Mutating a minibinder against succinate dehydrogenase assembly factor 2

The target was succinate dehydrogenase assembly factor 2 from unclassified Zetaproteobacteria.

Target sequence: MSMTESPEQALQLRRLRYRLQRLGMLELEEWLGRLEPAISRGDPPVIEAAQQLMQMQTPQLLAMMHDELQLPDVLRPWLQVKA

Starting minibinder sequence: MPRRYSREEARRIYRETTEKAARGEDENYIVMYKAGLRVARRHNPEMYEELRRVRTSEEFARVMRRYEGRIDLREVVSYAEEFRRRLRRYLRAQ

Folding the sequences together gives this model.
């Protein structure tokens, strides 16, 4: 039941967003902010995919944001900008 | 967008930028990864699948070295230059 508690992943996301902000990657940082409600819901497949995505390096994240690398399917409702 | 590079110049830039990316230099890794993906998605499905699985800059460099003789290096370095201009513009717009 306590699928809404993901404090480790929420902290991991905040650290990633802070690092990207310091690097001046503000659009990428904002885009990744869309994962905050996804992690807060705590659906296990979403959390697992978000955790894997947060372990990626900046080039892969930028490629996903720019639709040059496919998003994991479970994350599309949260991260896909266009239909 | 006209080619700005001879074949020899493109190979030199490709190799130099790949090795800088391997050492973790973020700008070089970012632009070469995006350029590699762009070219591979259009022209080399095997390379594309390898690039999407990369987890480190060292793994990235291994893929780029493996495909050096199997892709158009002028195209890669031209995209990388374009992405570098876009990245620098993006960073300045803070």
């Amino acid at each position: 039941m306590s699928m809404t508690e993901s404090p480790e992943q929420a902290l991991q996301l905040r650290r990633l967003r802070y690092r990207l902000q310091r690097l001046g990657m503000l659009e990428l940082e904002e885009w990744l902010g869309r994962l905050e409600p996804a992690i807060s819901r705590g659906d296990p497949p979403v959390i697992e995919a978000a955790q894997q995505l947060m372990q990626m390096q900046t080039p892969q994240l930028l490629a996903m944001m720019h639709d040059e690398l496919q998003l994991p399917d479970v994350l599309r409702p949260w991260l896909q900008v266009k239909a | 967008m006209p080619r700005r590079y001879s074949r020899e110049e493109a190979r030199r830039i490709y190799r130099e930028t790949t090795e800088k990316a391997a050492r973790g230099e973020d700008e070089n890794y970012i632009v070469m990864y995006k350029a590699g993906l762009r070219v591979a998605r259009r022209h080399n499905p095997e390379m594309y699948e390898e690039l999407r699985r990369v987890r480190t800059s060292e793994e990235f460099a291994r893929v780029m070295r493996r495909y050096e003789g199997r892709i158009d290096l002028r195209e890669v370095v031209s995209y990388a230059e374009e992405f570098r201009r876009r990245l620098r513009r993006y960073l300045r717009a803070q």

All structures and binding effects here were computed, so experiments might show something different.

Trial 1 made the mutation L91I in the starting design, the initial parent, and predicted affinity was neither gained nor lost. In binder helix 5, L91 had rested against target G24 and M25. Isoleucine, which branches closer to the backbone, only grazed G24, and binder Y90 lost its hydrogen bond to the backbone of target L26. These contacts apparently mattered little, and the parent was kept.

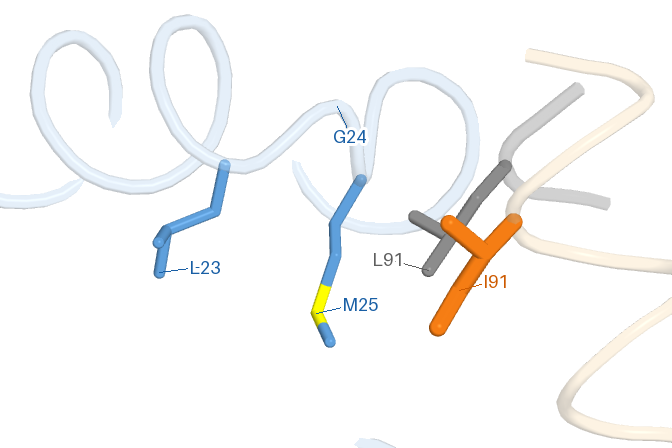
L91I near target L23, G24 and M25, with the old side chain in gray, the new one in orange and target residues in blue. In every panel, a dashed line is a polar contact in that particular model; the text counts only contacts that most of the models share.

In trial 2, the interaction made by the D26A, Y29K, R38M variant lost predicted strength against the parent. All three positions lay in binder helix 2. D26 had hardly reached target L23, but Y29 had lain against target Q57 and P59 while hydrogen bonding to Q57 and Q60, and R38 had formed a salt bridge with target E68. The variant could not be placed reliably on the target, so no single mutation could be blamed.

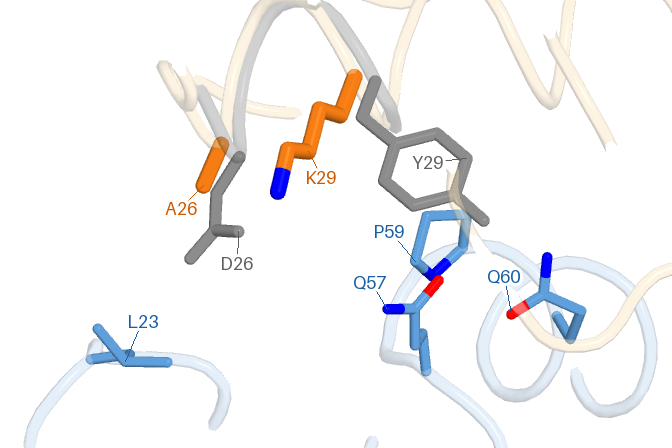
Y29K and D26A laid onto the parent's pose, with target L23, Q57, P59 and Q60.

Trial 3 combined Y29R, K34Q and L37T, and the prediction flagged a loss of affinity. The mutations removed the Y29 ring and the charge of K34, which had hydrogen bonded to target H66 and paired with E68. They also shortened L37, then only lightly touching target A63, E68 and L69. No dependable binding pose emerged to separate these effects.

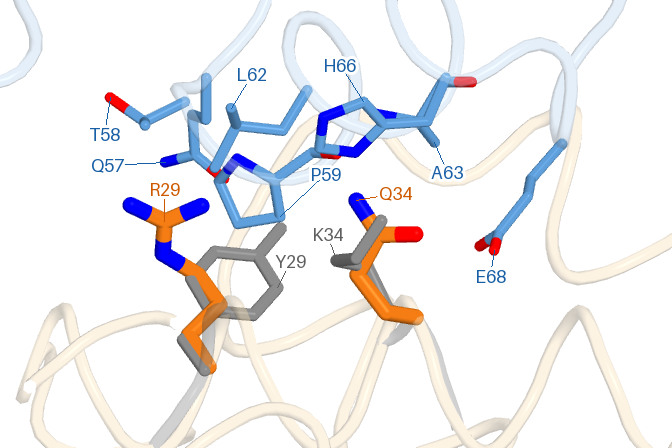
K34Q and Y29R laid onto the parent's pose, with target Q57, T58, P59, L62, A63, H66 and E68.

In trial 4, Y33S, R52F and R55Q were together harmful to predicted binding. Binder Y33 had covered target P59 and Q60, R52 in helix 3 had leaned on target L69, and the loop residue R55 had brushed target Q57. Serine was probably too small to replace the ring, but the variant's pose was uncertain and the cause remained open.

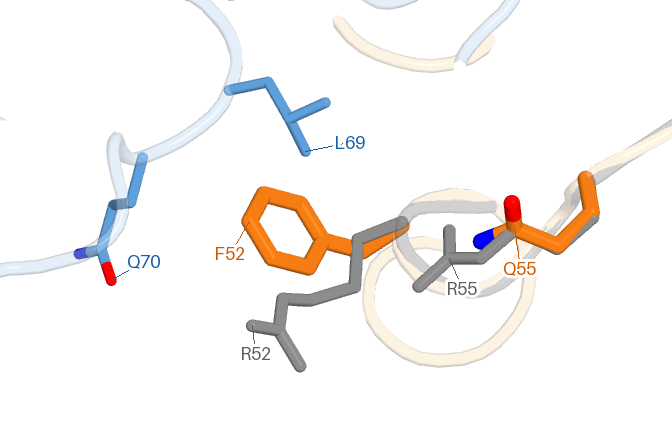
R52F and R55Q laid onto the parent's pose, with target L69 and Q70.

Upon K34L in trial 5, the complex was predicted to form far more readily. The binder gave up the lysine's hydrogen bond to target H66 and its salt bridge with E68, and the leucine settled against target A63. In helix 5, Y90 lost a hydrogen bond to the backbone of target L28, and L91 lost contact with target M25. The site around A63 appeared to suit a compact hydrophobic side chain better than a charged one, which is costly to strip of water. This variant became the parent.

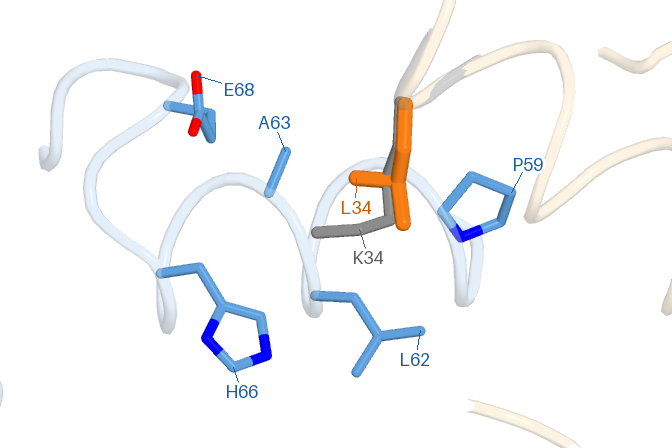
K34L with target P59, L62, A63, H66 and E68.

The trial 6 variant, carrying L34F, R41M and V54K, behaved in the model as a severely compromised binder. Phenylalanine put a larger, rigid group where leucine had met target A63. Methionine could reproduce neither R41's salt bridge with target E68 nor its hydrogen bond to the backbone of D67. Binder V54 had only skimmed target Q60. Crowding and lost polar bonds were both plausible causes, but there was no reliable pose in which to examine them.

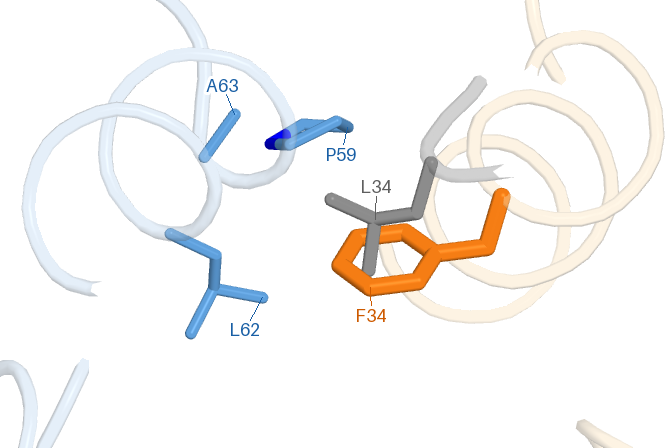
L34F with target P59, L62 and A63.

As a result of L37T alone in trial 7, predicted affinity was lost. In this parent, L37 fitted against target E68 and L69, whereas threonine kept only a faint contact with E68. Added contacts from binder Y48 to target L69 and from Q94 to target G24 did not compensate. The shorter, more polar side chain probably left this patch underfilled.

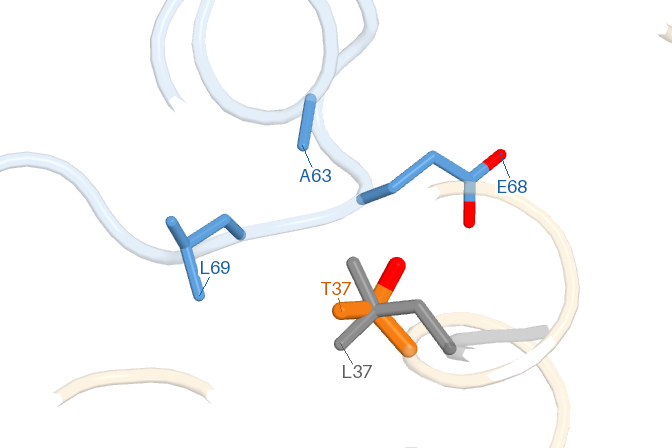
L37T with target A63, E68 and L69.

In trial 8, the interaction made by the I30Y, R55S, V76F variant was predicted to be weaker than the parent's. Y30 kept the isoleucine's contacts with target T58, P59 and L62 and also reached M25. Position 55 remained marginal, and position 76 made no lasting contact with the target. Binder E25 gained a hydrogen bond to target T58, and R38 came to rest against E68. Target Q60 exchanged its hydrogen bond with binder Y29 for one with the backbone of V54. That lost tyrosine bond may have mattered, but the contacts gave no clear explanation, and adding more of them had not helped.

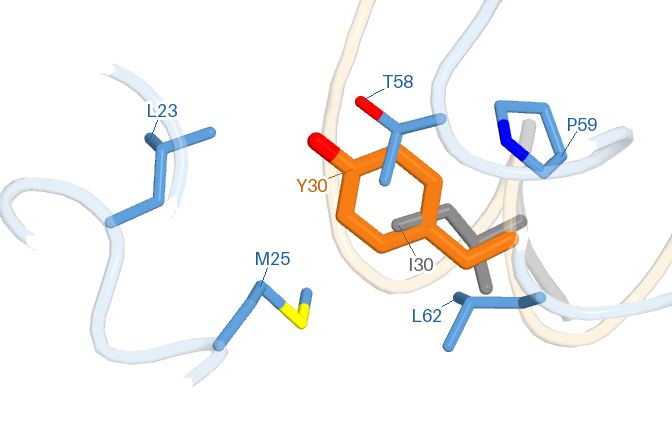
I30Y with target L23, M25, T58, P59 and L62.

Trial 9 introduced Y29M, which was flagged for a large loss of predicted affinity. The tyrosine had offered a flat ring to target Q57 and P59 along with hydrogen bonds to Q57 and Q60. Flexible methionine has neither ring nor hydroxyl, and the variant found no convincing pose. This single mutation suggested that Y29 was an anchor, consistent with the losses in the earlier variants carrying lysine or arginine there.

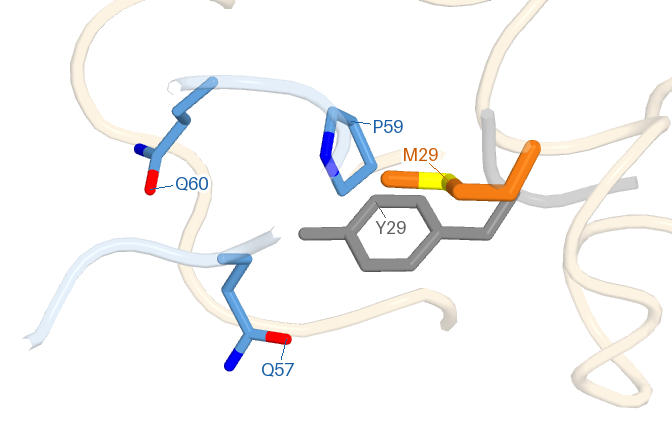
Y29M with target Q57, P59 and Q60.

In trial 10, R38F was beneficial for predicted binding. The arginine's salt bridge with target E68 gave way to a ring lying against the same residue, and binder R42, a helical turn further along, took up a salt bridge with it. Binder I30 lost contact with target L62. Glutamate has nonpolar carbons as well as a charged tip, and the new arrangement plausibly served both. R38F was carried forward with K34L.

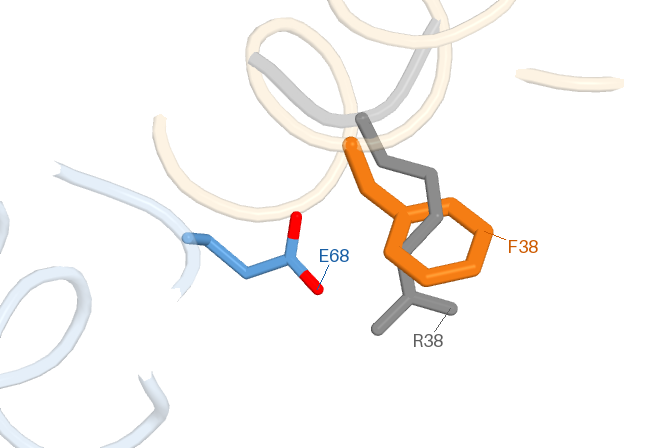
R38F with target E68.

Upon L87R in trial 11, the complex was predicted to form less readily. L87, in binder helix 5, had nestled against target M25, which the arginine scarcely touched. A charged side chain was probably a poor partner for the nonpolar methionine, and the leucine was retained.

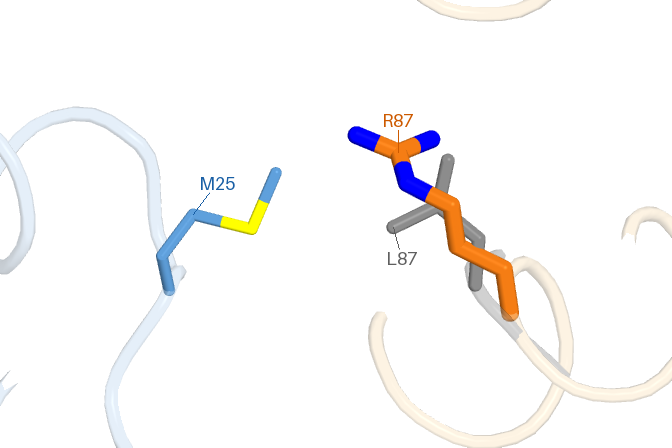
L87R with target M25.

The Q94N variant of trial 12 behaved in the model as a binder equivalent to the parent. At the binder's C terminus, the shorter amide preserved the contacts with target G24 and L26 and added a hydrogen bond to the G24 backbone. Such a bond at a chain end may do little more than replace one with water. The parent stayed unchanged.

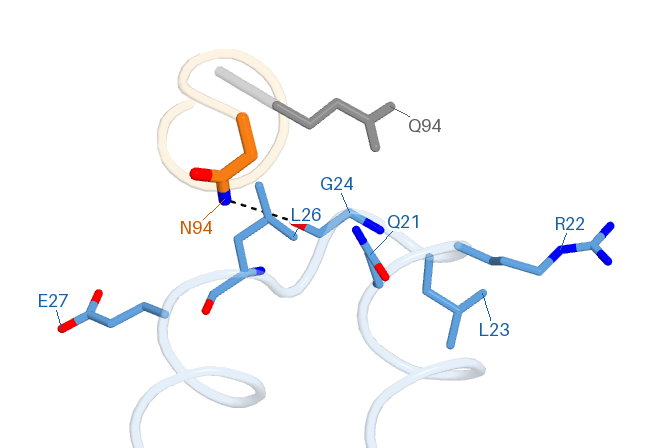
Q94N with target Q21, R22, L23, G24, L26 and E27.

As a result of R52A, Y90R and Q94N in trial 13, predicted affinity was gained. Binder position 52 largely withdrew from target L69, and position 90 from target E27, with no salt bridge appearing between the new arginine and that glutamate. N94 again hydrogen bonded to the backbone of target G24 and lay against L26. Since Q94N alone had been neutral, the gain probably involved one or both of the other mutations, although the contacts did not explain it. All three entered the new parent.

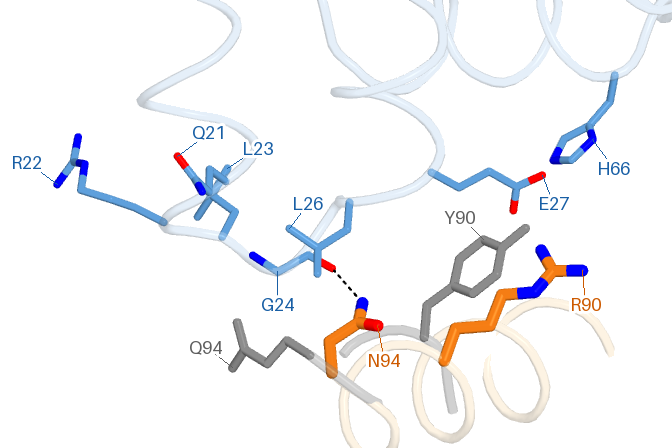
Y90R and Q94N with target Q21, R22, L23, G24, L26, E27 and H66.

In trial 14, the interaction made by the L37F, R42K, A52G variant lost much of the parent's predicted strength. Binder L37 had pressed against target E68, R42 had paired with its charge, and A52 had only just reached target L69. Phenylalanine may have been too bulky, lysine may have paired less well, or glycine may have loosened helix 3. Without a trustworthy pose, these possibilities could not be distinguished.

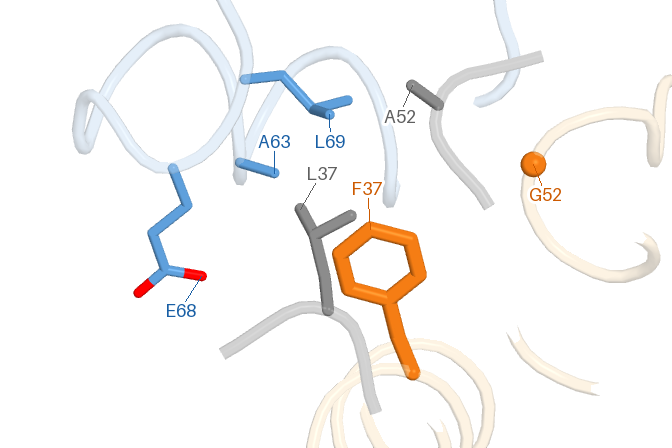
L37F and A52G with target A63, E68 and L69.

Trial 15 tested T56H, which registered as having little effect on predicted affinity. Both the old and new side chains in this binder loop made only glancing contact with target Q57, as expected for a position at the rim of the interface. The mutation was not carried forward.

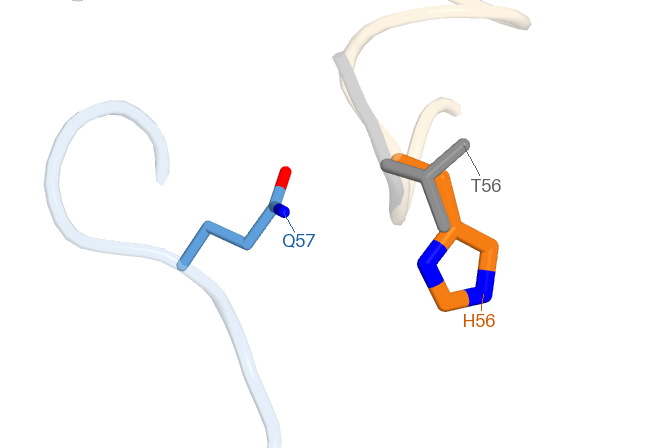
T56H with target Q57.

In trial 16, L34W, R42H and S57I were together very harmful to predicted binding. L34 had been seated against target L62 and A63, but tryptophan lay against H66 instead. H42 lost the salt bridge with target E68 and made no stable contact, while binder position 57 remained barely in reach of target Q57. Together with the L34F variant, this hinted at a size limit at position 34, though both variants had also lost an arginine partner of E68.

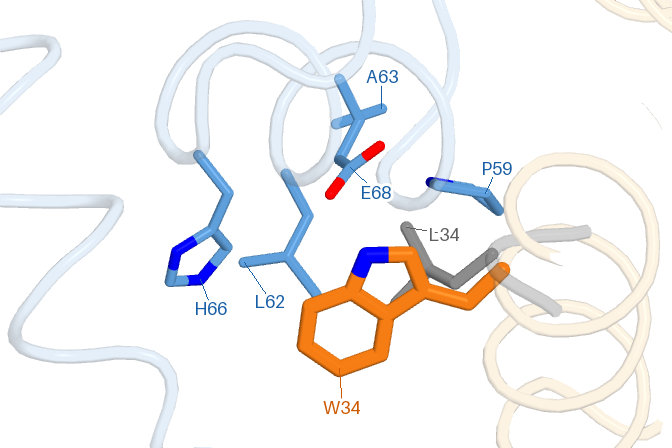
L34W with target P59, L62, A63, H66 and E68.

Upon Y48H, L91Y and N94K in trial 17, the complex was predicted to form less readily. Y48, in binder helix 3, had hydrogen bonded to the backbone of target E68, a residue the shorter histidine only brushed. Y91 traded contact with target G24 for a slight touch on L23, and K94 lost the asparagine's hold on G24 and L26. Binder L87 also parted from target M25. With two regions disturbed, the loss could not be assigned to either.

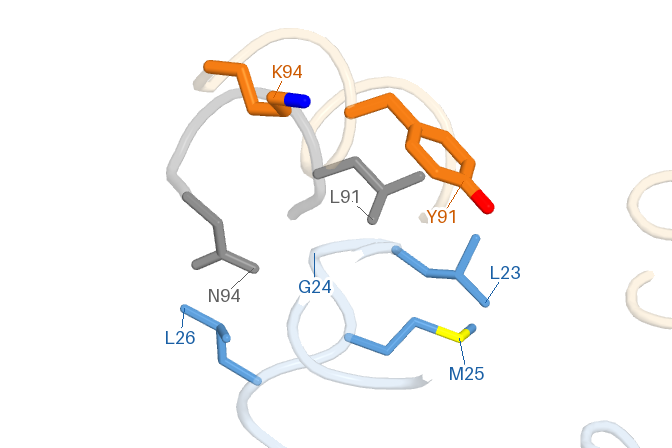
L91Y and N94K with target L23, G24, M25 and L26.

The Y48E variant of trial 18 behaved in the model as a compromised binder. The hydrogen bond to the backbone of target E68 disappeared, and the glutamate made no persistent target contact. Like histidine, it probably lacked the tyrosine's reach, and its negative charge was also unlikely to suit the acidic D67 and E68 of the target.

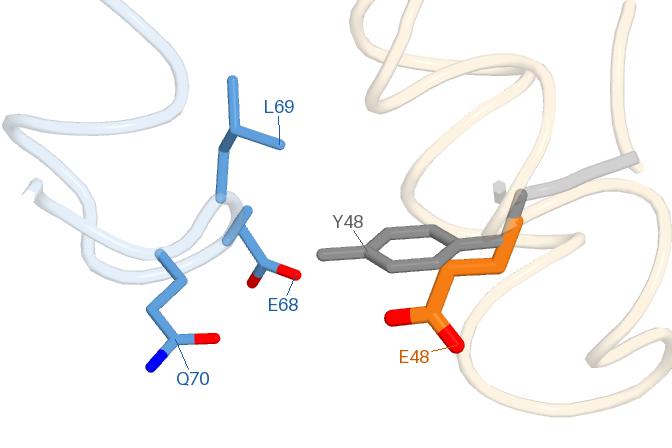
Y48E with target E68, L69 and Q70.

As a result of Y33M in trial 19, a great deal of predicted affinity was lost. Methionine still met target P59 but no longer covered Q60. Further along helix 2, binder L37 shifted from target E68 to L69, and F38 also lost contact with E68. The broad tyrosine ring therefore seemed to help position the helix, a role that serine had presumably also been unable to fill.

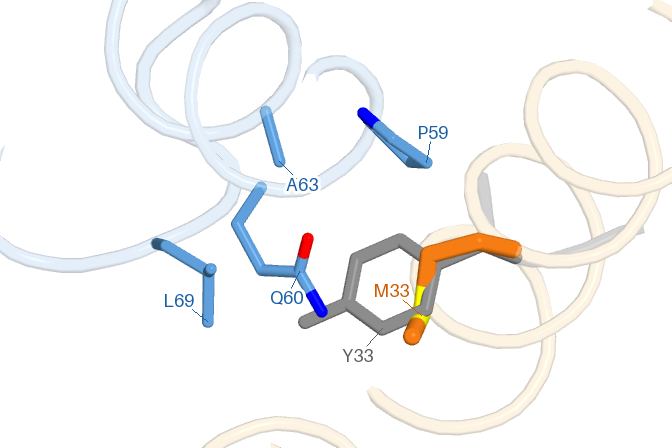
Y33M with target P59, Q60, A63 and L69.

The best design was the parent established in trial 13, carrying K34L, R38F, R52A, Y90R and Q94N. It was predicted to bind far better than the starting design, and its interface was modelled with confidence.

Final sequence: MPRRYSREEARRIYRETTEKAARGEDENYIVMYLAGLFVARRHNPEMYEELARVRTSEEFARVMRRYEGRIDLREVVSYAEEFRRRLRRRLRAN

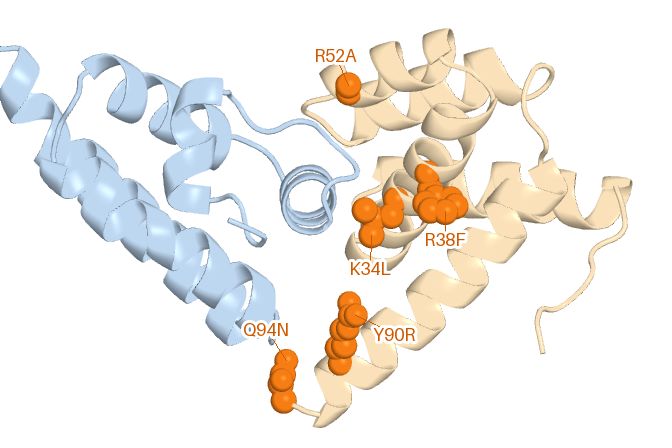
The final complex, with the target in pale blue, the binder in pale orange and side chains that differ from the start as orange spheres.

For this target, the predictions favored an interface carried mainly by binder helix 2. They favored tyrosines at 29 and 33, flanking target P59 and reaching Q57 and Q60, with I30 against T58 and P59. They preferred a medium-sized hydrophobic residue, leucine, at both 34, against target L62 and A63, and 37, against E68. Around target E68, the best arrangement combined an aromatic ring at 38, arginines at 41 and 42 for the charge, and Y48 for the backbone. In helix 5, nonpolar L87 suited target M25, while conservative changes at 91 and 94 were tolerated, as was histidine at the peripheral position 56.

The predictions disfavored methionine in place of either helix 2 tyrosine, lysine at 34, threonine at 37, glutamate at 48 and arginine at 87. Large rings at 34 or 37 and replacement of R41 or R42 also looked risky, although these were tested only alongside other mutations.